# Editing a minibinder against a clostridial RidA family protein

The binder covers a patch of a RidA family protein from Clostridia: a threonine-rich loop, neighbouring loops and strands bearing positive charges, and a helix face with two isoleucines.

Target sequence: MEIKRNGANGRRAQSVSYNGILYTSGITTTDLDADITGQTQDVIHIIDNILARNGIDKTRVLTAAITLADMADYGAFNAVWDAWVVDGYEPARSVTGGQLAVPEYKIKISVTAAL

Starting binder, 81 residues: MKSELFEALVEALDESEKKGDYKGGVYLIRTFYKLYSASKNLSEEERELFEDLQLILSADTDDFKEVVEAVRKVIEEVAAK

Predicted complex (target, then binder):
Amino acid sequence: MEIKRNGANGRRAQSVSYNGILYTSGITTTDLDADITGQTQDVIHIIDNILARNGIDKTRVLTAAITLADMADYGAFNAVWDAWVVDGYEPARSVTGGQLAVPEYKIKISVTAAL
Amino acid sequence: MKSELFEALVEALDESEKKGDYKGGVYLIRTFYKLYSASKNLSEEERELFEDLQLILSADTDDFKEVVEAVRKVIEEVAAK
Repeated sequence: MEIKRNGANGRRAQSVSYNGILYTSGITTTDLDADITGQTQDVIHIIDNILARNGIDKTRVLTAAITLADMADYGAFNAVWDAWVVDGYEPARSVTGGQLAVPEYKIKISVTAAL
Repeated sequence: MKSELFEALVEALDESEKKGDYKGGVYLIRTFYKLYSASKNLSEEERELFEDLQLILSADTDDFKEVVEAVRKVIEEVAAK
């Protein structure tokens, strides 16, 4: 089985695949001025793009690990998440609170998916 | 890629690096991405550029210098074609 790395820069890769499983890095927003709703929408859009570049879609997502900078945002995050998830294809999800690398980041998501 | 916009972005990033203002450089790149990434008439080369920019800009990092340098290399590679 070959390990494939995309977007590697000497320190990290955006994604790695092995044995039919795709593993993404922690994905943050490109729009630091957005509120939690906008940042979540951006992050899941980026995830959709990563999945599409690998020939799959969000129905193939196995796990999702979410970090919220402020757990008070959980409800607003859920509203965006619930609109995105396909009924019957929910990933195994984990949501935690934690300090992110830059104060403006409100959310980080990593996923695994079946190729 | 023949966009005068991309060349102007490279010049602005050069100024950012000269001043050591990498945070300002990242915000310039993010503004550029926000304004143009959803354009309906992107060429194949422009779509590849914006995919590469999304990859770089969505990374979980506080190293703004690393981000500016990565973006500059991608833009310059496109401009060299």

None of these binders has been made or tested, so every structure and outcome is a computed prediction. Each trial edits the parent, meaning the best design so far. Target residues are always marked as such; all others belong to the binder.

## Trial 1

Tyr33 rests against target Thr30, Glu51 grazes target Arg53, Leu55 meets target Gln14, and Ala59 makes backbone hydrogen bonds with target Thr28 and Tyr105. Would p.Tyr33Ile, p.Glu51Asn, p.Leu55Phe and p.Ala59Arg make the binder better?

Result: Probably not; it looks worse, and the parent stays. No reliable complex emerges, though arginine may be too bulky for the place of Ala59.

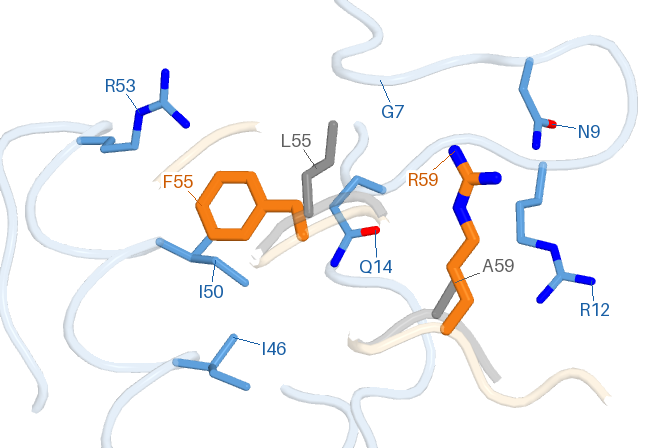
Edits p.Ala59Arg and p.Leu55Phe near target Arg12, Gln14 and Ile50, with old side chains gray, new ones orange and target residues blue. In every panel, a dashed line is a polar contact in that particular model; the discussion ignores those that don't recur across predictions.

## Trial 2

Gln54, in helix 3, lies against target Ile46 and hydrogen-bonds to target Asn49. What do you predict p.Gln54Phe does to target engagement?

Result: Probably weaker engagement, so the edit is dropped. The variant cannot be placed with confidence. A rigid ring may fit poorly here, and it cannot replace the amide's hydrogen bond.

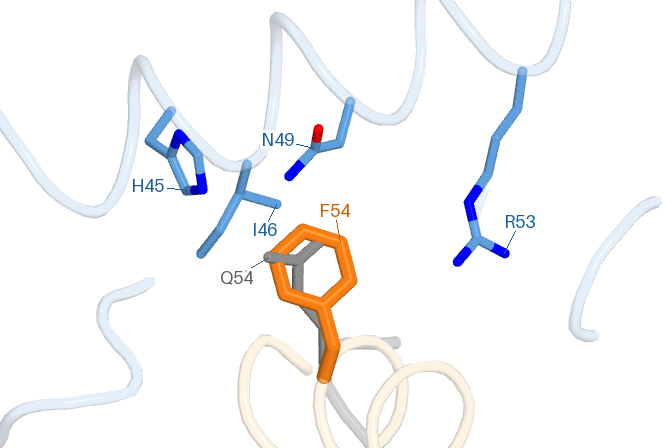
Edit p.Gln54Phe beside target Ile46 and Asn49.

## Trial 3

Lys34 forms a salt bridge with target Asp31. In the binder's loop, Ala59 bonds to target Thr28 and Tyr105, and Asp60 pairs with target Lys108. Do p.Lys34Val, p.Ala59Gly and p.Asp60Phe give a stronger binder than the parent, or a weaker one?

Result: A far weaker one is predicted, with no dependable pose, and the parent stays. Removing the paired charges while loosening the loop with glycine is a plausible cause.

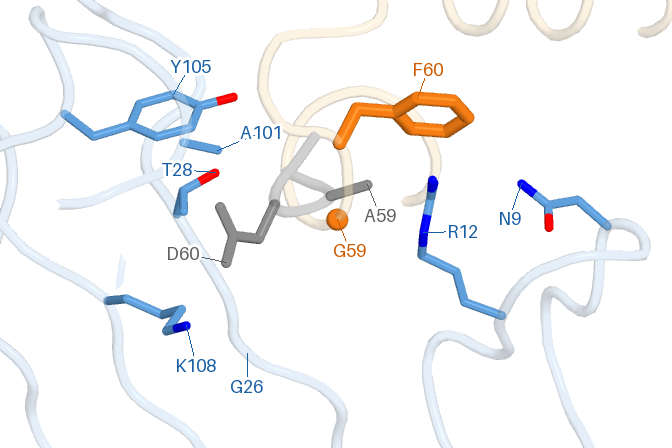
Edits p.Asp60Phe and p.Ala59Gly, laid onto the parent's pose, near target Thr28, Tyr105 and Lys108.

## Trial 4

Phe64, in helix 4, only brushes target Val102. Would you keep the p.Phe64Tyr variant or drop it?

Result: Keep it; predicted binding improves greatly, making it the parent. Tyr64 still only brushes target Val102, while Arg30 gains a hydrogen bond to the backbone of target Thr29. The added hydroxyl may act indirectly, since local contacts do not explain the gain.

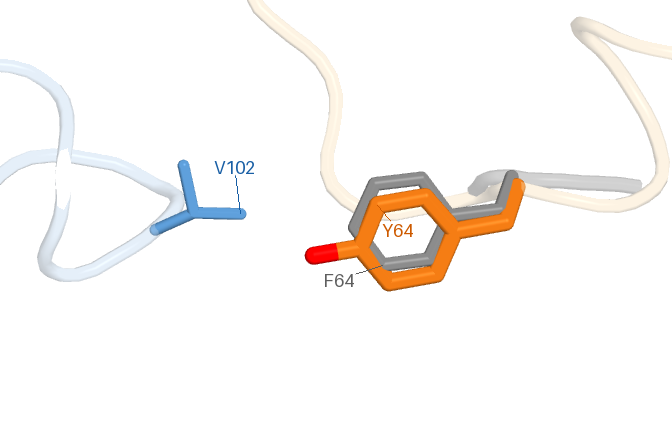
Edit p.Phe64Tyr beside target Val102.

## Trial 5

Ala70, in helix 4, has no steady target contact. What is your verdict on p.Ala70Asp: tighter, looser or the same binding?

Result: About the same in the model, so the parent stays. Asp70 hydrogen-bonds to target Asn9, but among other shifts Arg30 loses its bond to target Thr29. Gains and losses may cancel.

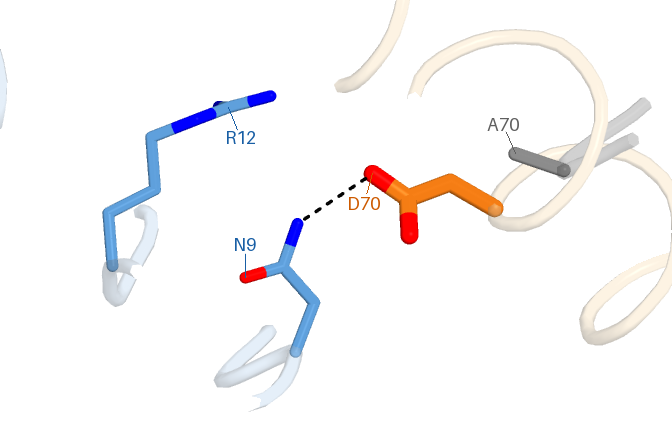
Edit p.Ala70Asp near target Asn9 and Arg12.

## Trial 6

Tyr27 now lacks a steady contact, Tyr33 meets target Thr30, Leu55 touches target Gly7 and Gln14, and Asp60 contacts target Thr28 and Lys108. Would p.Tyr27His, p.Tyr33Leu, p.Leu55Asn and p.Asp60Trp improve the binder?

Result: Probably not; it looks far worse and is discarded. No trustworthy pose is found. Again an aromatic ring replaces the salt-bridging Asp60, though any of the edits could contribute.

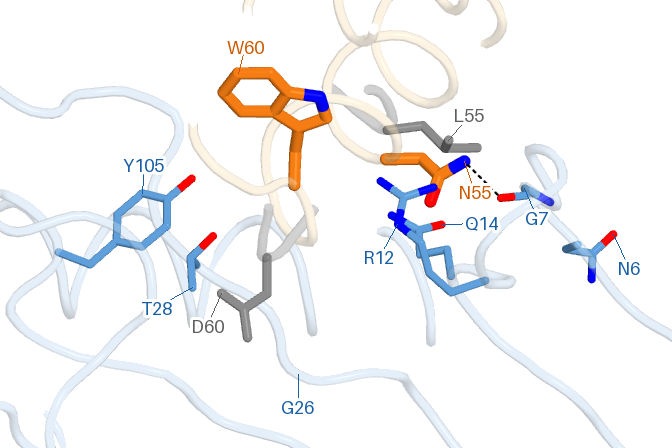
Edits p.Asp60Trp and p.Leu55Asn near target Gln14, Thr28 and Tyr105.

## Trial 7

Leu5 and Glu11, in helix 1, make no steady target contact, while Gln54 meets target Ile46 and Asn49. What do you predict for engagement after p.Leu5Ile, p.Glu11Lys and p.Gln54Met?

Result: Probably no change, and the parent stays. Met54 touches the same partners without the hydrogen bond, Leu55 reaches target Ile50 and Arg53, and Glu51 pairs with that arginine. These gains may offset the lost bond.

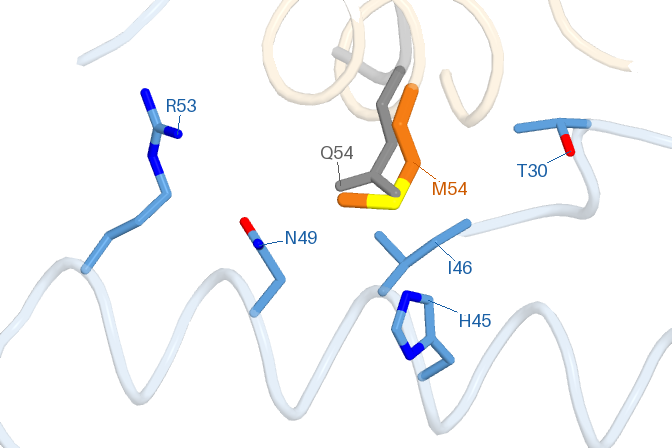
Edit p.Gln54Met beside target Ile46 and Asn49.

## Trial 8

Val71, in helix 4, has no lasting target contact. Is the p.Val71Ala variant a stronger binder than the parent, or a weaker one?

Result: A weaker one, by prediction, so Val71 stays. Ala71 makes no steady contact either, but hydrogen bonds from Arg30 to target Thr30 and from Thr61 to target Tyr105 disappear. Valine may support the fold that positions those residues.

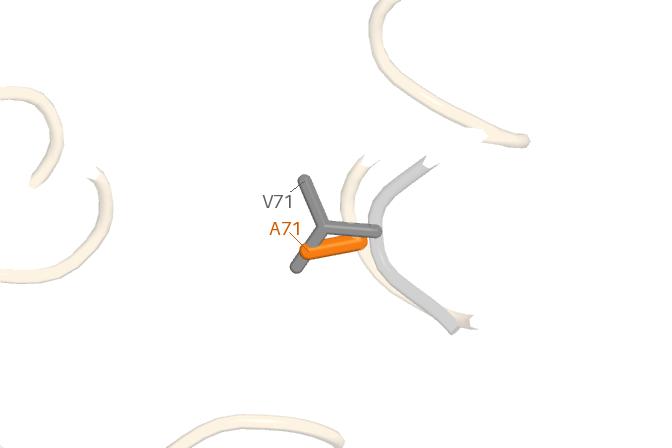
Edit p.Val71Ala, with no target residue close enough to draw.

## Trial 9

Leu13, Ile56 and Ala70 lack steady target contacts, and Gln54 meets target Ile46 and Asn49. Would you keep or drop a variant with p.Leu13Ile, p.Gln54Met, p.Ile56Val and p.Ala70Asp?

Result: Keep it; computed binding improves, and it becomes the parent. Met54 lies against target Ile46 and Asn49, Asp70 bonds to target Asn9, Val56 grazes target Gln14, and Ile13 remains without a partner. Glu51 and Asp52 engage target Arg53, and Leu55 reaches target Ile50. Earlier variants carrying Met54 or Asp70 look neutral, so the benefit may come from their combination or from the other edits.

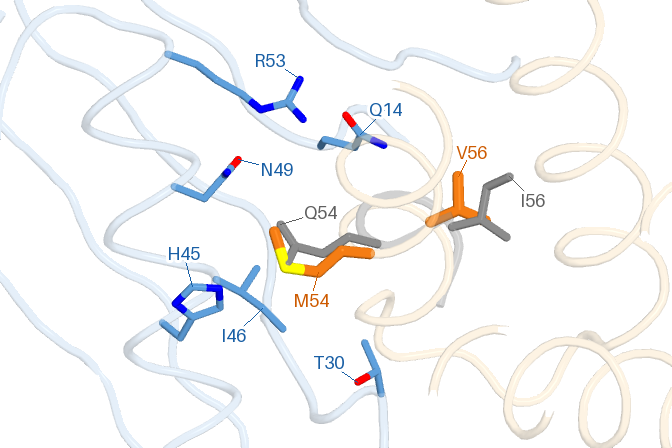
Edits p.Gln54Met and p.Ile56Val near target Gln14, Ile46 and Asn49.

## Trial 10

Thr61, in the loop, touches target Arg12 and makes a backbone hydrogen bond with target Tyr105. Is binding tighter, looser or the same with p.Thr61Phe?

Result: Much looser in the model, so Thr61 stays. Phe61 leans on target Val102 instead, and Ala59 loses its bond to target Thr28. Despite some new contacts elsewhere, the ring seems to unseat the loop.

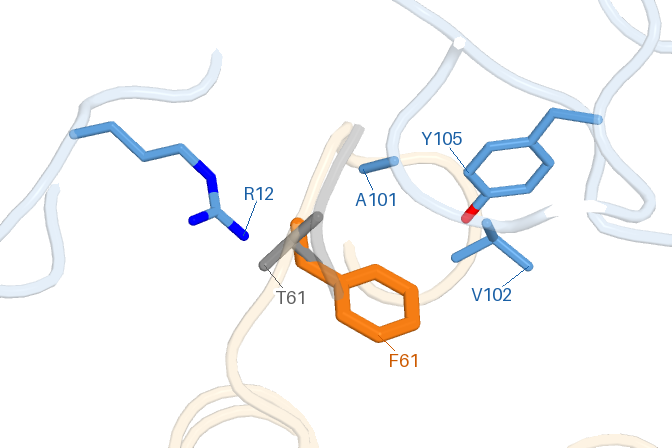
Edit p.Thr61Phe near target Arg12, Val102 and Tyr105.

## Trial 11

Met54 sits against target Ile46 and Asn49. Would p.Met54Tyr make the binder better?

Result: Probably not; it looks far worse, and Met54 stays. Tyr54 contacts target Thr30, His45 and Ile46 and hydrogen-bonds to target Asp42, but Arg30 loses its bonds to the backbone of target Thr29 and Thr30. Together with trial 2, this suggests that a ring here disturbs a fit that flexible side chains allow.

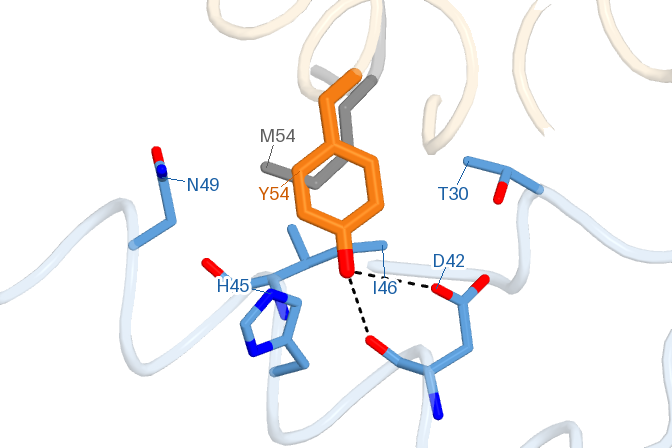
Edit p.Met54Tyr among target Thr30, Asp42, His45 and Ile46.

## Trial 12

Arg30 bonds to the backbone of target Thr29 and Thr30, Glu51 to target Arg53, and Asp70 to target Asn9, while Leu57 rests on target Thr30. What do you predict for engagement after p.Arg30Ser, p.Glu51Lys, p.Leu57Ala and p.Asp70Ala?

Result: Probably much weaker engagement, so none is carried forward. Ser30 keeps only the bond to target Thr30, Lys51 meets target Asn49, Ala57 scarcely reaches the target, and Ala70 loses contact. The shortened side chains likely loosen the hold on the target's loops.

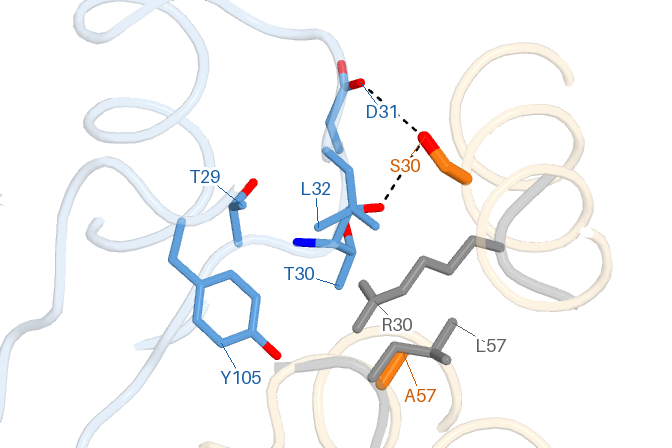
Edits p.Arg30Ser and p.Leu57Ala near target Thr29, Thr30 and Leu32.

## Trial 13

Tyr27 in helix 2 and Glu45 in helix 3 have no steady target partners, and Asp62 in the loop touches target Ala101. Do p.Tyr27Ser, p.Glu45Leu and p.Asp62Asn give a stronger binder or a weaker one?

Result: A stronger binder is predicted, and it becomes the parent. Asn62 still touches target Ala101, while Ser27 and Leu45 gain no partners. The edits remove negative charge, but the contacts do not explain the improvement.

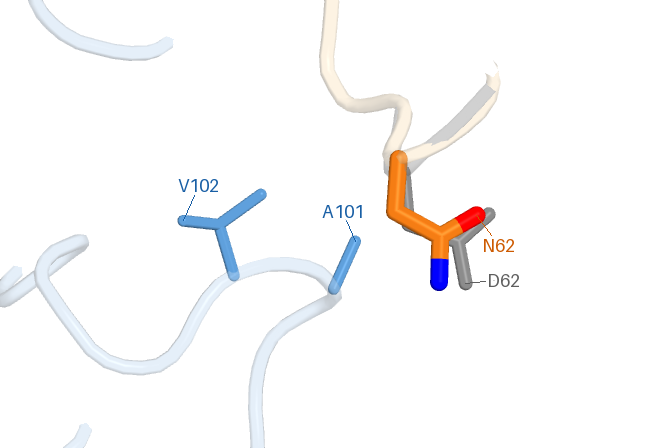
Edit p.Asp62Asn beside target Ala101 and Val102.

## Trial 14

Arg30 and Leu57 both contact target Thr30, Ala59 bonds to target Thr28 and Tyr105, and Asn62 touches target Ala101. Would you keep or drop a variant with p.Arg30Glu, p.Leu57Thr, p.Ala59Ser and p.Asn62Leu?

Result: Drop it; predicted binding suffers badly, and no convincing complex forms. One possible reason is that glutamate cannot donate hydrogen bonds to the target's backbone as arginine can.

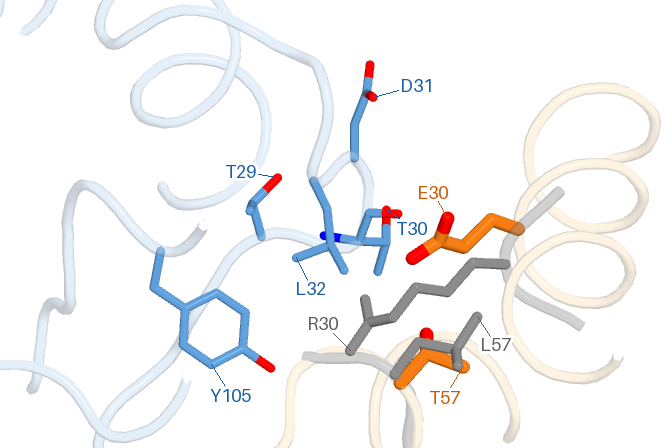
Edits p.Arg30Glu and p.Leu57Thr near target Thr29, Thr30 and Asp31.

## Trial 15

Asp52 pairs with target Arg53, Val56 skims target Gln14, Leu57 meets target Thr30, and Ala59 bonds to target Thr28 and Tyr105. What is your verdict on p.Asp52Tyr, p.Val56His, p.Leu57Thr and p.Ala59Trp: tighter, looser or the same?

Result: Far looser binding is expected, and the parent stays. The pose is uncertain, but a lost salt bridge and crowding by tryptophan are reasonable suspects.

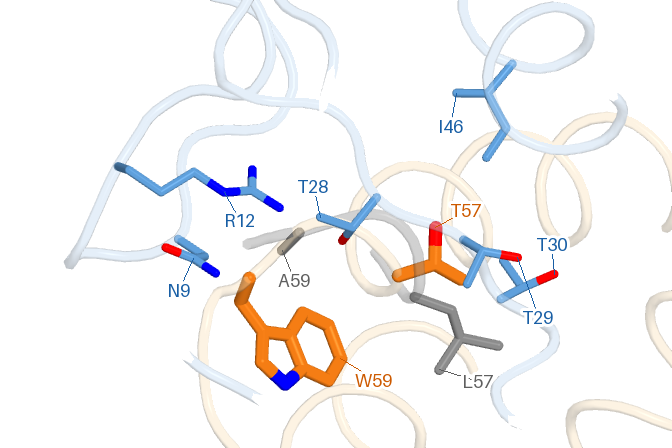
Edits p.Ala59Trp and p.Leu57Thr near target Arg12, Thr28 and Thr30.

## Trial 16

Asp52 pairs with target Arg53, Ala59 bonds to target Thr28 and Tyr105, and Thr61 now only grazes the target. Would p.Asp52Ala, p.Ala59Ile and p.Thr61Asn make the binder better?

Result: Probably not; it looks worse and is dropped. Ala52 loses the salt bridge, Ile59 trades the backbone bonds for contact with target Arg12 and Gln14, and Asn61 remains marginal. The new packing apparently fails to repay the lost polar bonds.

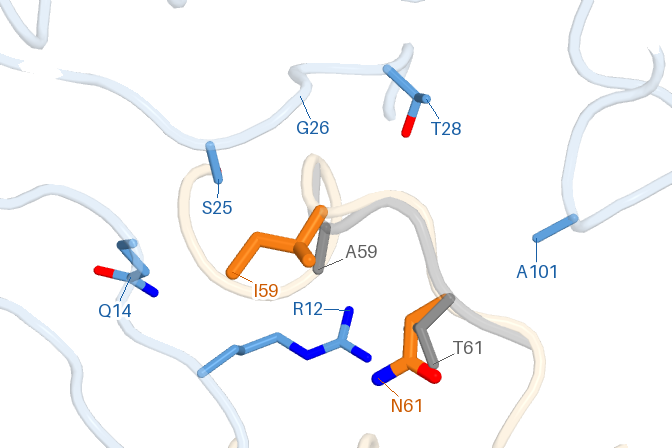
Edits p.Ala59Ile and p.Thr61Asn near target Arg12, Gln14 and Thr28.

## The final design

The best design comes from trial 13 and is predicted to bind far better than the start. It carries p.Leu13Ile, p.Tyr27Ser, p.Glu45Leu, p.Gln54Met, p.Ile56Val, p.Asp62Asn, p.Phe64Tyr and p.Ala70Asp.

Final sequence: MKSELFEALVEAIDESEKKGDYKGGVSLIRTFYKLYSASKNLSELERELFEDLMLVLSADTNDYKEVVEDVRKVIEEVAAK

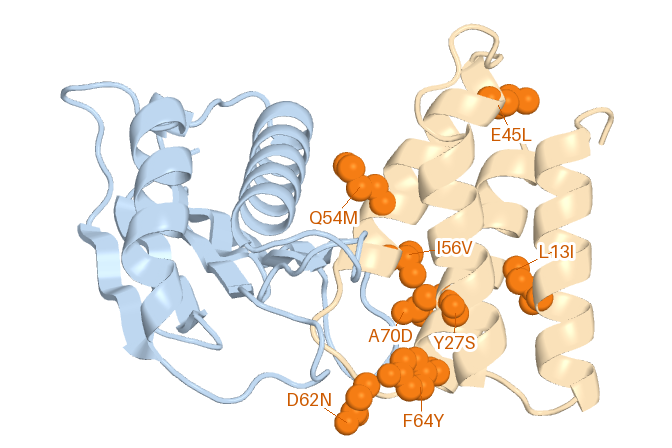
The final complex, with the target pale blue, the binder pale orange and side chains that differ from the start as orange spheres.

## What this target wants

The predictions favor a close fit to the target's threonine-rich loop. Ser58 and a small Ala59 make backbone hydrogen bonds with target Thr28, the long donor Arg30 reaches target Thr29 and Thr30, and Tyr33 and Leu57 supply packing. Against the target's helix, they favor flexible hydrophobic side chains, Met54 and Leu55. Tyrosine at 64 is the only gain traced to a single edit.

Complementary charges surround this centre in the model: Lys34 with target Asp31, Asp52 with target Arg53, Asp60 with target Lys108, and Asp63, Glu66 and Asp70 around target Arg11 and Arg12.

The predictions disfavor aromatic rings at 54 or 61 and alanine at 71. Variants replacing Arg30, Leu57, Ala59 or Asp60 also fare poorly, though always alongside other edits, so preserving these residues is the cautious choice.